User: The target is a copper-binding protein from Polynucleobacter: MKKFVFGILFLITSLSWAAPDWTKAQIVKVEPERHRIVLKHERIQSIDMDAMTMLFDTAPKLNLKGYKAGDQVRFQVKISDGALEVVALEKAP

The starting binder is a nanobody, numbered sequentially along its chain: EVQLVESGGGVVQPGGSLRLSCVASRITVSERQMAWYRQTPGNQRDWLATIIPDGNTAYADSVKGRFTVSRDNAKNTVYLQMNSLRPEDTALYYCRDDDDDYWGQGTLVTVSS

A model of the two together, with the target as the first chain:
Amino acid sequence: MKKFVFGILFLITSLSWAAPDWTKAQIVKVEPERHRIVLKHERIQSIDMDAMTMLFDTAPKLNLKGYKAGDQVRFQVKISDGALEVVALEKAP
Amino acid sequence: EVQLVESGGGVVQPGGSLRLSCVASRITVSERQMAWYRQTPGNQRDWLATIIPDGNTAYADSVKGRFTVSRDNAKNTVYLQMNSLRPEDTALYYCRDDDDDYWGQGTLVTVSS
């Protein structure tokens, strides 16, 4: 009979989830009223996107007030109902 | 006024190929973030591919490896090469100028046996 710990580890490794894919970036421009942001970002692993400076639409509920050009941030993108959007944004240390 | 005119849509069998064109006026495509989207009736527009001024590209997982975005700066035109087409690729295809949020009127692609 396999040990209890082995069963737990097997489930954890089988659920080797895509942990939240945070990407570092510097904000180039913020358009809060248009729900848009321009990010000079590092490689986005979740969608295999190379480092570049790109404009992103942001999820409507994401609050962009308090962010400005030059800020160091980390962010997440998702494709939700076909749309590529920034869905999470935080100031980086 | 900016105009984006898509063309190259049509009817094709599964596994076939099409190349879409987006001819732009009053903007220079090489200076813009340009994108392709598609839409089926009753649904939101789905992002497919983006090309940025430095030539880097990004793709949605559903089309990666099958679709290629490119441009011809002398013709002020953005292309979408679509290979290995599937029935679920049937849609109205749009070109977008992401910088100023301009859209073309679309070109219809139908993948059917």

Where do they meet?

Advisor: The site includes the target's strand from Met52 to Leu55, nearby Arg34, Arg36 and Asp57, and loops around Met49 and Gly82. The nanobody's CDR2 lies against the methionines, CDR3 faces the charged residues, and framework Trp47 sits by the target's Gly82 and Leu84. All structures and binding changes here are computed predictions, not laboratory measurements.

User: What does N56D do? The binder's Asn56, in CDR2, rests against the target's Met52.

Advisor: Predicted binding is essentially unchanged. The nanobody adopts a different pose, with Asp56 forming salt bridges to the target's Arg34 and Arg36, but gains no advantage. The starting design stays.

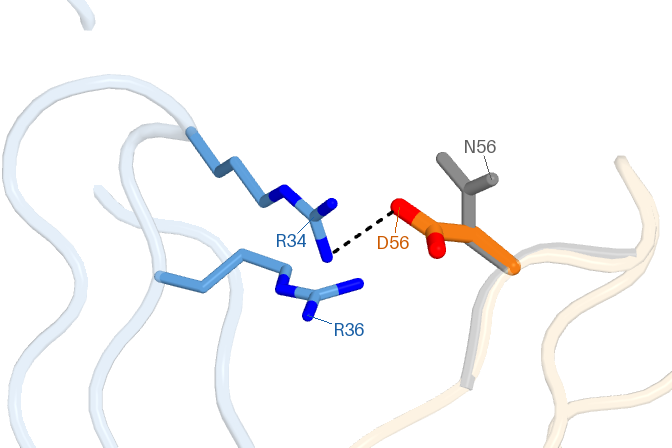
N56D near the target's Arg34 and Arg36, with the old binder laid onto the new pose, the old side chain gray, the new one orange and target residues blue. In every panel, a dashed line is a polar contact in that particular model; a bond that most other predictions lack is treated as absent in the text.

User: And T57I, where CDR2's Thr57 only grazes the target's Met52?

Advisor: Computed binding holds level, so it is not kept. Isoleucine also just grazes that methionine, and the binder's Asn56 loses its packing there.

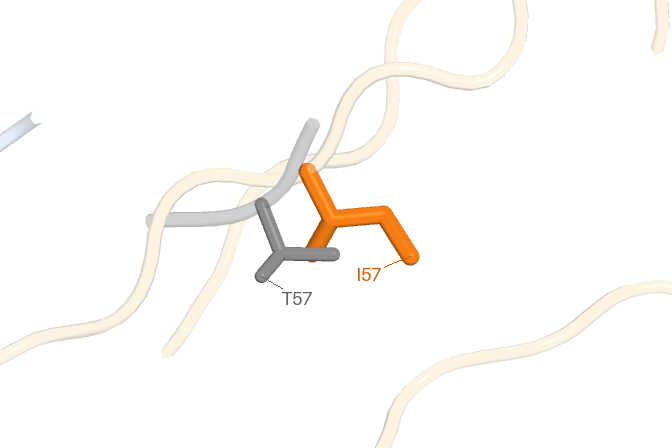
T57I, with no target residue close enough to draw.

User: CDR2's Asp54 has no consistent contact with the target. What about D54E?

Advisor: This mutant is predicted to bind better and becomes the best design so far. Glu54 keeps the charge and reaches farther, but has no consistent contact either, so the contacts leave the gain unexplained.

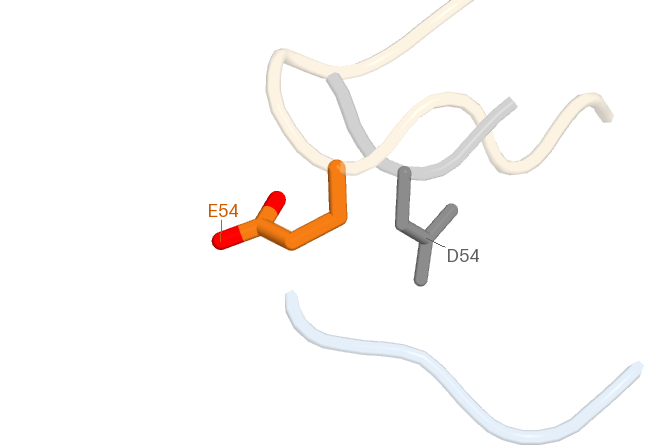
D54E, with no target residue within drawing range.

User: With Glu54 in place, how does N56D fare? Asn56 still lies against the target's Met52.

Advisor: Again predicted binding is about the same, and Asn56 stays. This time the aspartate merely brushes the methionine and forms no salt bridges.

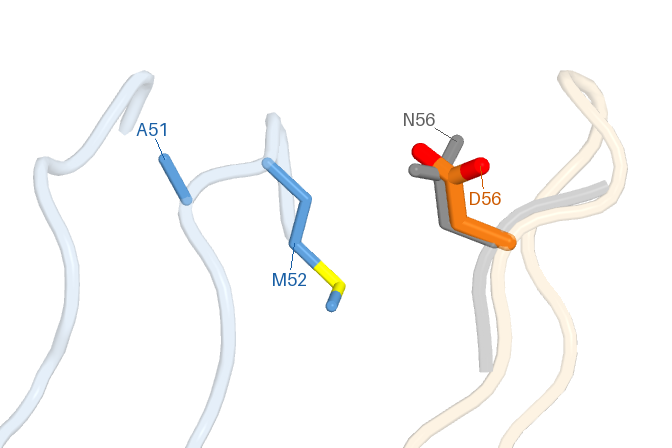
N56D beside the target's Ala51 and Met52.

User: What about I52T? The binder's Ile52, in CDR2, packs against the target's Met52.

Advisor: Computed binding goes up, and Thr52 is carried forward alongside Glu54. It touches the target's Met52 and Thr53 only lightly, and the binder's Trp47 loses contact with the target's Ile79. Added packing cannot explain the gain; perhaps a smaller branched side chain sits more comfortably against the strand.

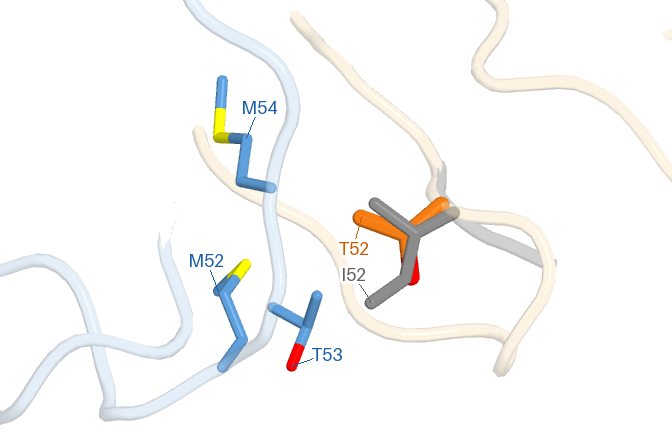
I52T with the target's Met52, Thr53 and Met54.

User: In CDR3, Asp99 hydrogen-bonds through its backbone to the target's Arg36. What does D99T do?

Advisor: It leaves predicted binding unchanged and is not kept. Threonine makes the same bond, which needs no particular side chain, and the binder's Asp100 gains a backbone hydrogen bond to the target's Arg34.

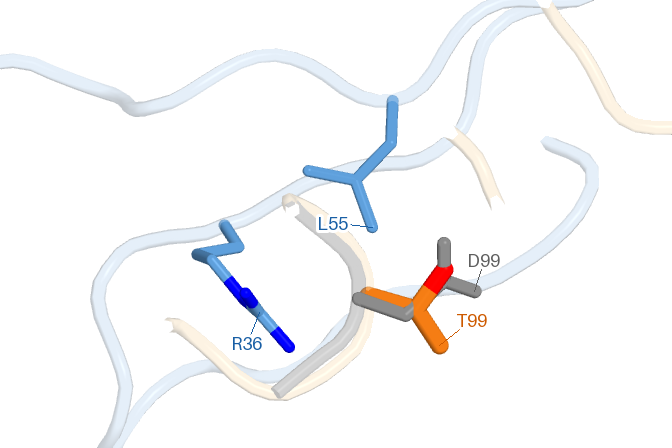
D99T near the target's Arg36 and Leu55.

User: And T50V? CDR2's Thr50 sits against the target's Met54.

Advisor: Expected affinity is similar, so Thr50 stays. Valine packs on the same methionine, and the binder's Trp47 regains the target's Ile79. Valine has nearly threonine's shape, suggesting the hydroxyl is dispensable.

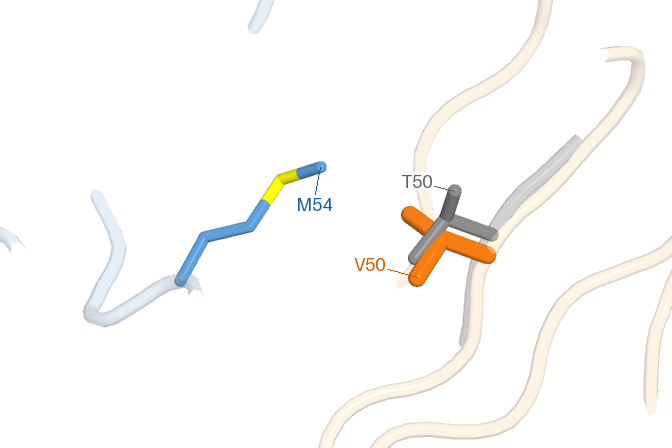
T50V beside the target's Met54.

User: What happens with T57W, given the binder's Thr57 is just within reach of the target's Met52?

Advisor: Predicted binding is sharply reduced, and the mutant is dropped. Tryptophan still only skims the methionine, so the contacts show no cause. Since isoleucine was tolerated, the large ring may disturb CDR2 itself.

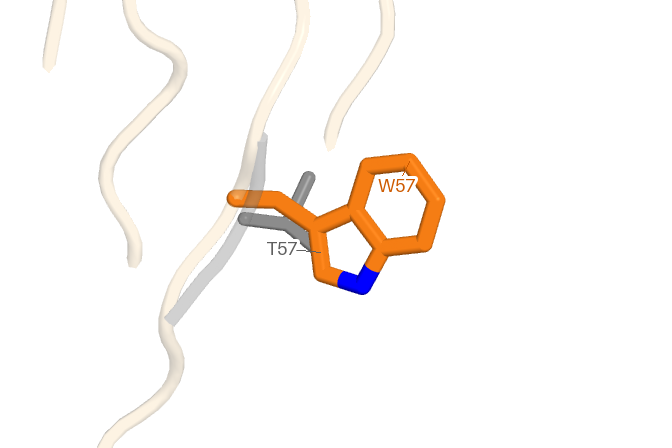
T57W, with no target residue near enough to show.

User: CDR3's Asp98 makes a backbone hydrogen bond to the target's Arg36. What about D98N?

Advisor: This mutant is predicted to bind worse, so Asp98 stays. The backbone bond survives. Asparagine is similar in size but neutral, which suggests that negative charge helps near this arginine.

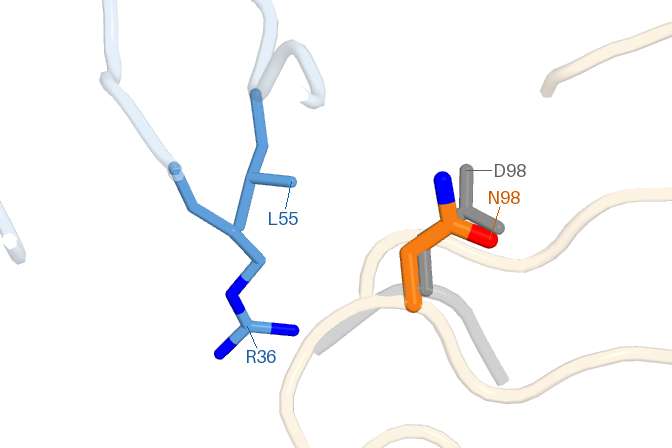
D98N with the target's Arg36 and Leu55.

User: And T52S, where the binder's Thr52 lightly touches the target's Met52 and Thr53?

Advisor: Computed binding falls steeply, and Thr52 stays. The mutant has no reliable pose from which to read contacts. Serine lacks the branching shared by threonine and isoleucine, so this position may need that branch, preferably on a small side chain.

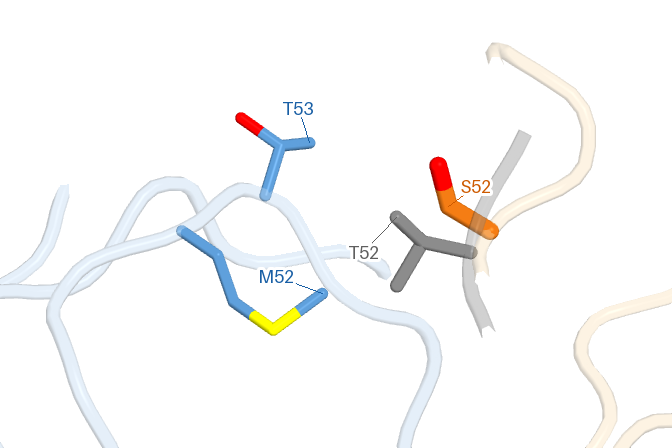
T52S near the target's Met52 and Thr53.

User: What does P53I do? Pro53, in CDR2, makes no lasting target contact.

Advisor: It is expected to enhance affinity, and joins Thr52 and Glu54 in the best design so far. Ile53 makes no lasting contact either, but the binder's Thr52 now packs against the target's Met54. Removing proline's backbone constraint may let the loop settle closer.

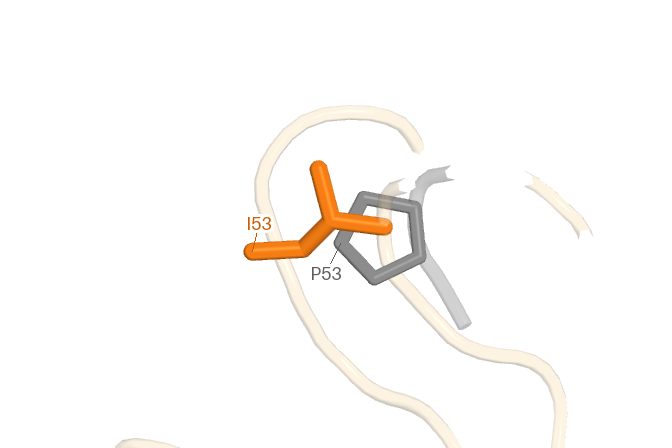
P53I, with no target residue close enough to appear.

User: How about T50R, at the binder threonine resting on the target's Met54?

Advisor: It is predicted to bind far worse and is discarded. No dependable pose emerges. A long, charged arginine probably fits poorly in a hydrophobic spot that accepts threonine or valine.

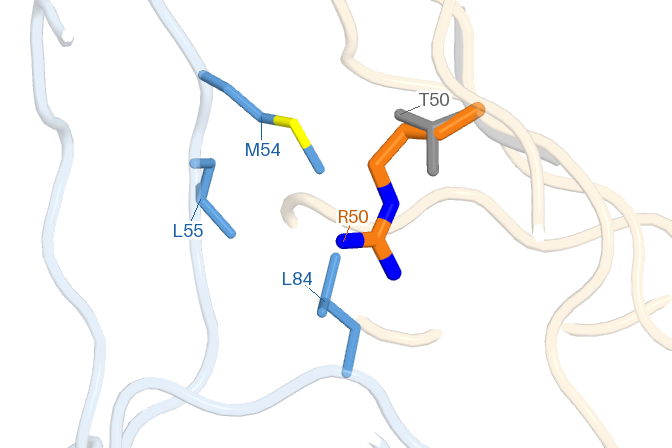
T50R with the target's Met54, Leu55 and Leu84.

User: The backbone of the binder's Asp99 now bonds to the target's Arg34 and Arg36. What about D99Q?

Advisor: Computed binding hardly moves, and Asp99 stays. Glutamine keeps both hydrogen bonds. As with threonine, the backbone seems to do the work.

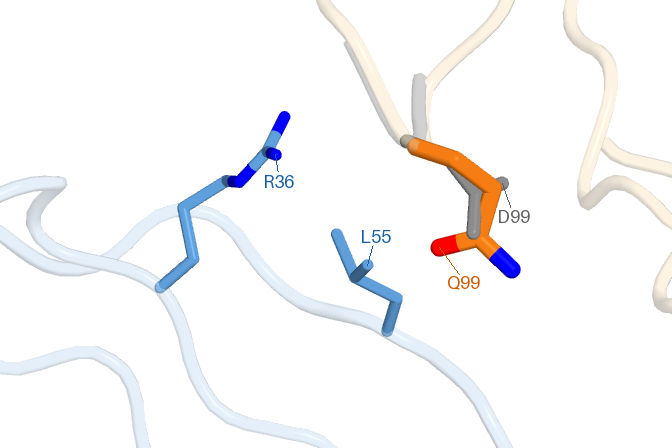
D99Q near the target's Arg36 and Leu55.

User: And D101E? CDR3's Asp101 forms a salt bridge with the target's Arg36.

Advisor: Predicted binding is unchanged, so it is not adopted. Glutamate keeps the bridge but approaches the like charge of the target's Asp57, while the binder's Asp100 loses its bridge to the target's Arg34. The extra length seems to offer nothing.

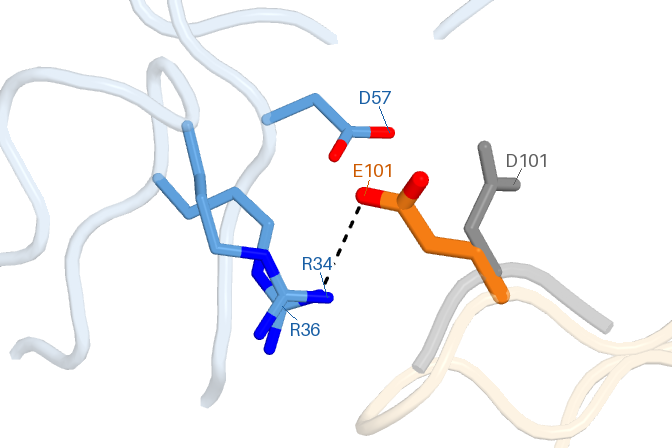
D101E with the target's Arg34, Arg36 and Asp57.

User: What does D98L do to the binder aspartate whose backbone bonds to the target's Arg36?

Advisor: Computed binding goes down, and the substitution is dropped. Leucine keeps that bond and adds packing on the target's Leu55. However, the binder's Thr52 loses the target's Met54, and its Asp100 loses the bridge to the target's Arg34. Both replacements for Asp98 remove its charge, the likely shared cost.

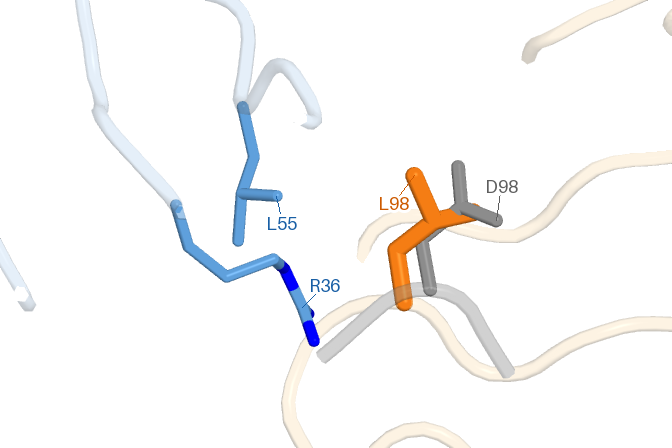
D98L beside the target's Arg36 and Leu55.

User: CDR3's Arg96 forms a salt bridge with the target's Asp57 but lies near the target's positive Arg36. What about R96N?

Advisor: It is expected to reduce affinity, so Arg96 stays. The short, neutral asparagine makes no consistent target contact. The bridge apparently outweighs any repulsion.

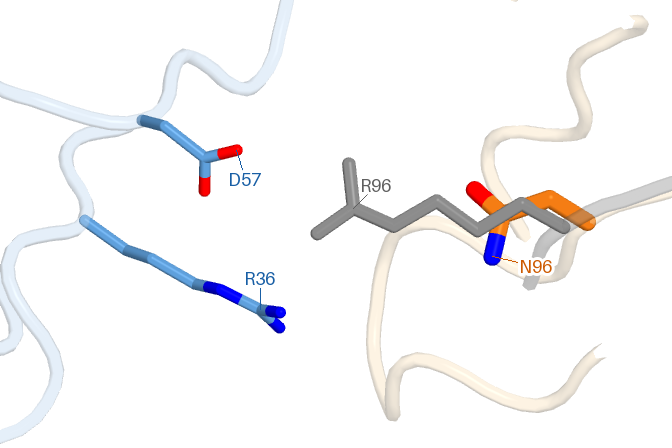
R96N with the target's Arg36 and Asp57.

User: And D100S, where CDR3's Asp100 pairs with the target's Arg34?

Advisor: The mutant is predicted to bind about as well, and is not kept. Serine only brushes the arginine, and the binder's Thr52 loses its packing on the target's Met54. This salt bridge seems to contribute little.

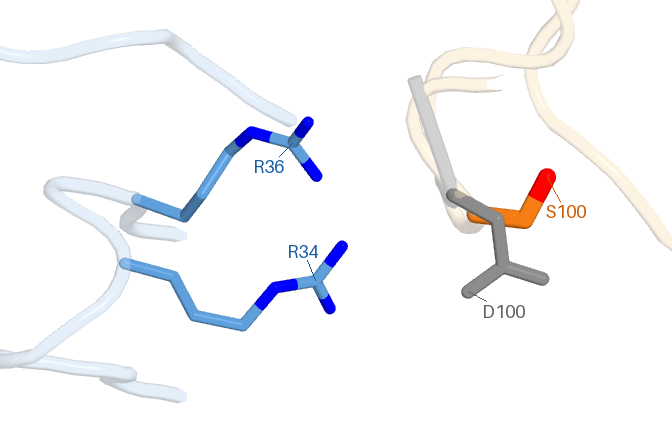
D100S near the target's Arg34 and Arg36.

User: How does D100Y fare, replacing that same partner of the target's Arg34?

Advisor: Computed binding stays level, and Asp100 remains. Tyrosine makes glancing contact with the target's Arg34 and Arg36. Tolerance of both small and large neutral residues suggests an exposed position.

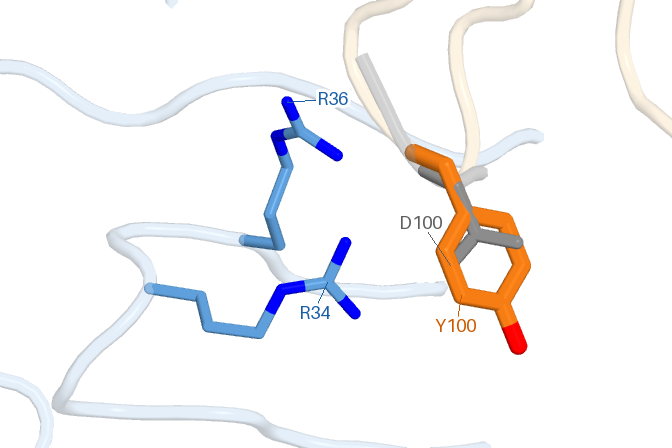
D100Y beside the target's Arg34 and Arg36.

User: What about T50N, again where the binder's threonine meets the target's Met54?

Advisor: Predicted binding is reduced, so Thr50 stays. Asparagine still packs on the methionine, but its polar amide probably suits that surface less well than the compact, methyl-bearing branch of threonine or valine.

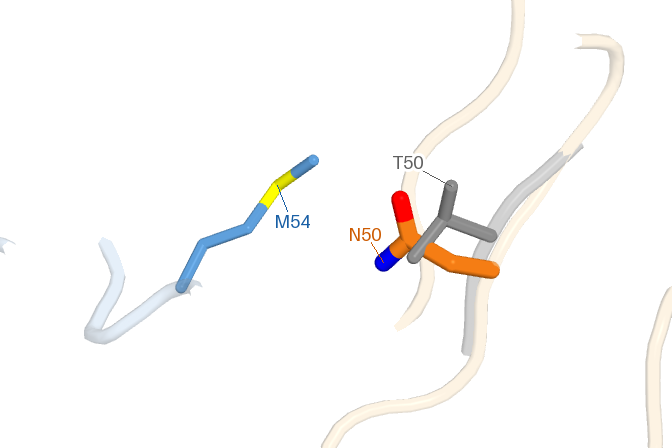
T50N next to the target's Met54.

User: Which design is best overall?

Advisor: The one carrying I52T/P53I/D54E, all in CDR2. It is predicted to bind far better than the start, with a confidently modelled interface.

Its sequence is: EVQLVESGGGVVQPGGSLRLSCVASRITVSERQMAWYRQTPGNQRDWLATITIEGNTAYADSVKGRFTVSRDNAKNTVYLQMNSLRPEDTALYYCRDDDDDYWGQGTLVTVSS

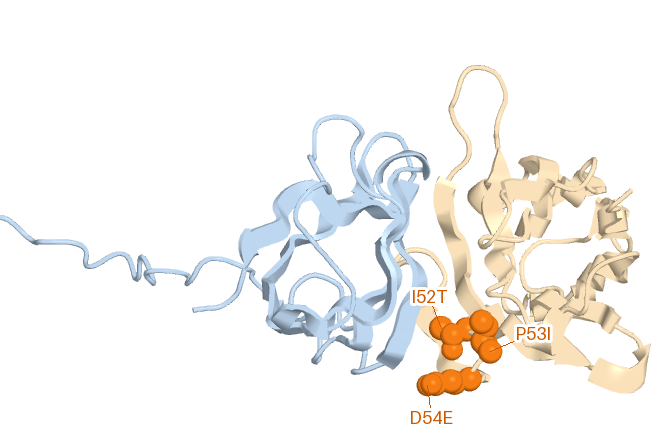
The whole final complex, with the target pale blue, the binder pale orange and side chains that differ from the start as orange spheres.

User: So what does this target want from a binder?

Advisor: The predictions favor small, branched side chains against the target's Met54: threonine or valine at binder position 50, and threonine at 52. They disfavor arginine or asparagine at 50, serine at 52 and tryptophan at 57. Ile53 and Glu54 in the binder are favored without steady target contact, perhaps through loop shape.

In CDR3, they favor keeping Arg96 opposite the target's Asp57, and the negative Asp98 near the target's Arg36. Binder positions 99 and 100 accept the neutral residues tried, and 101 bridges to the target's Arg36 with either acidic residue.

The modelled interface also rests on the binder's Gln33 against the target's Leu55, Asp46 and Trp47 at the target's Gly82 loop, Asn56 and Ala58 on the target's Met52 and Met49, and Lys64 paired with the target's Asp48. Of these, only Asn56 is varied, so the others' preferences remain open.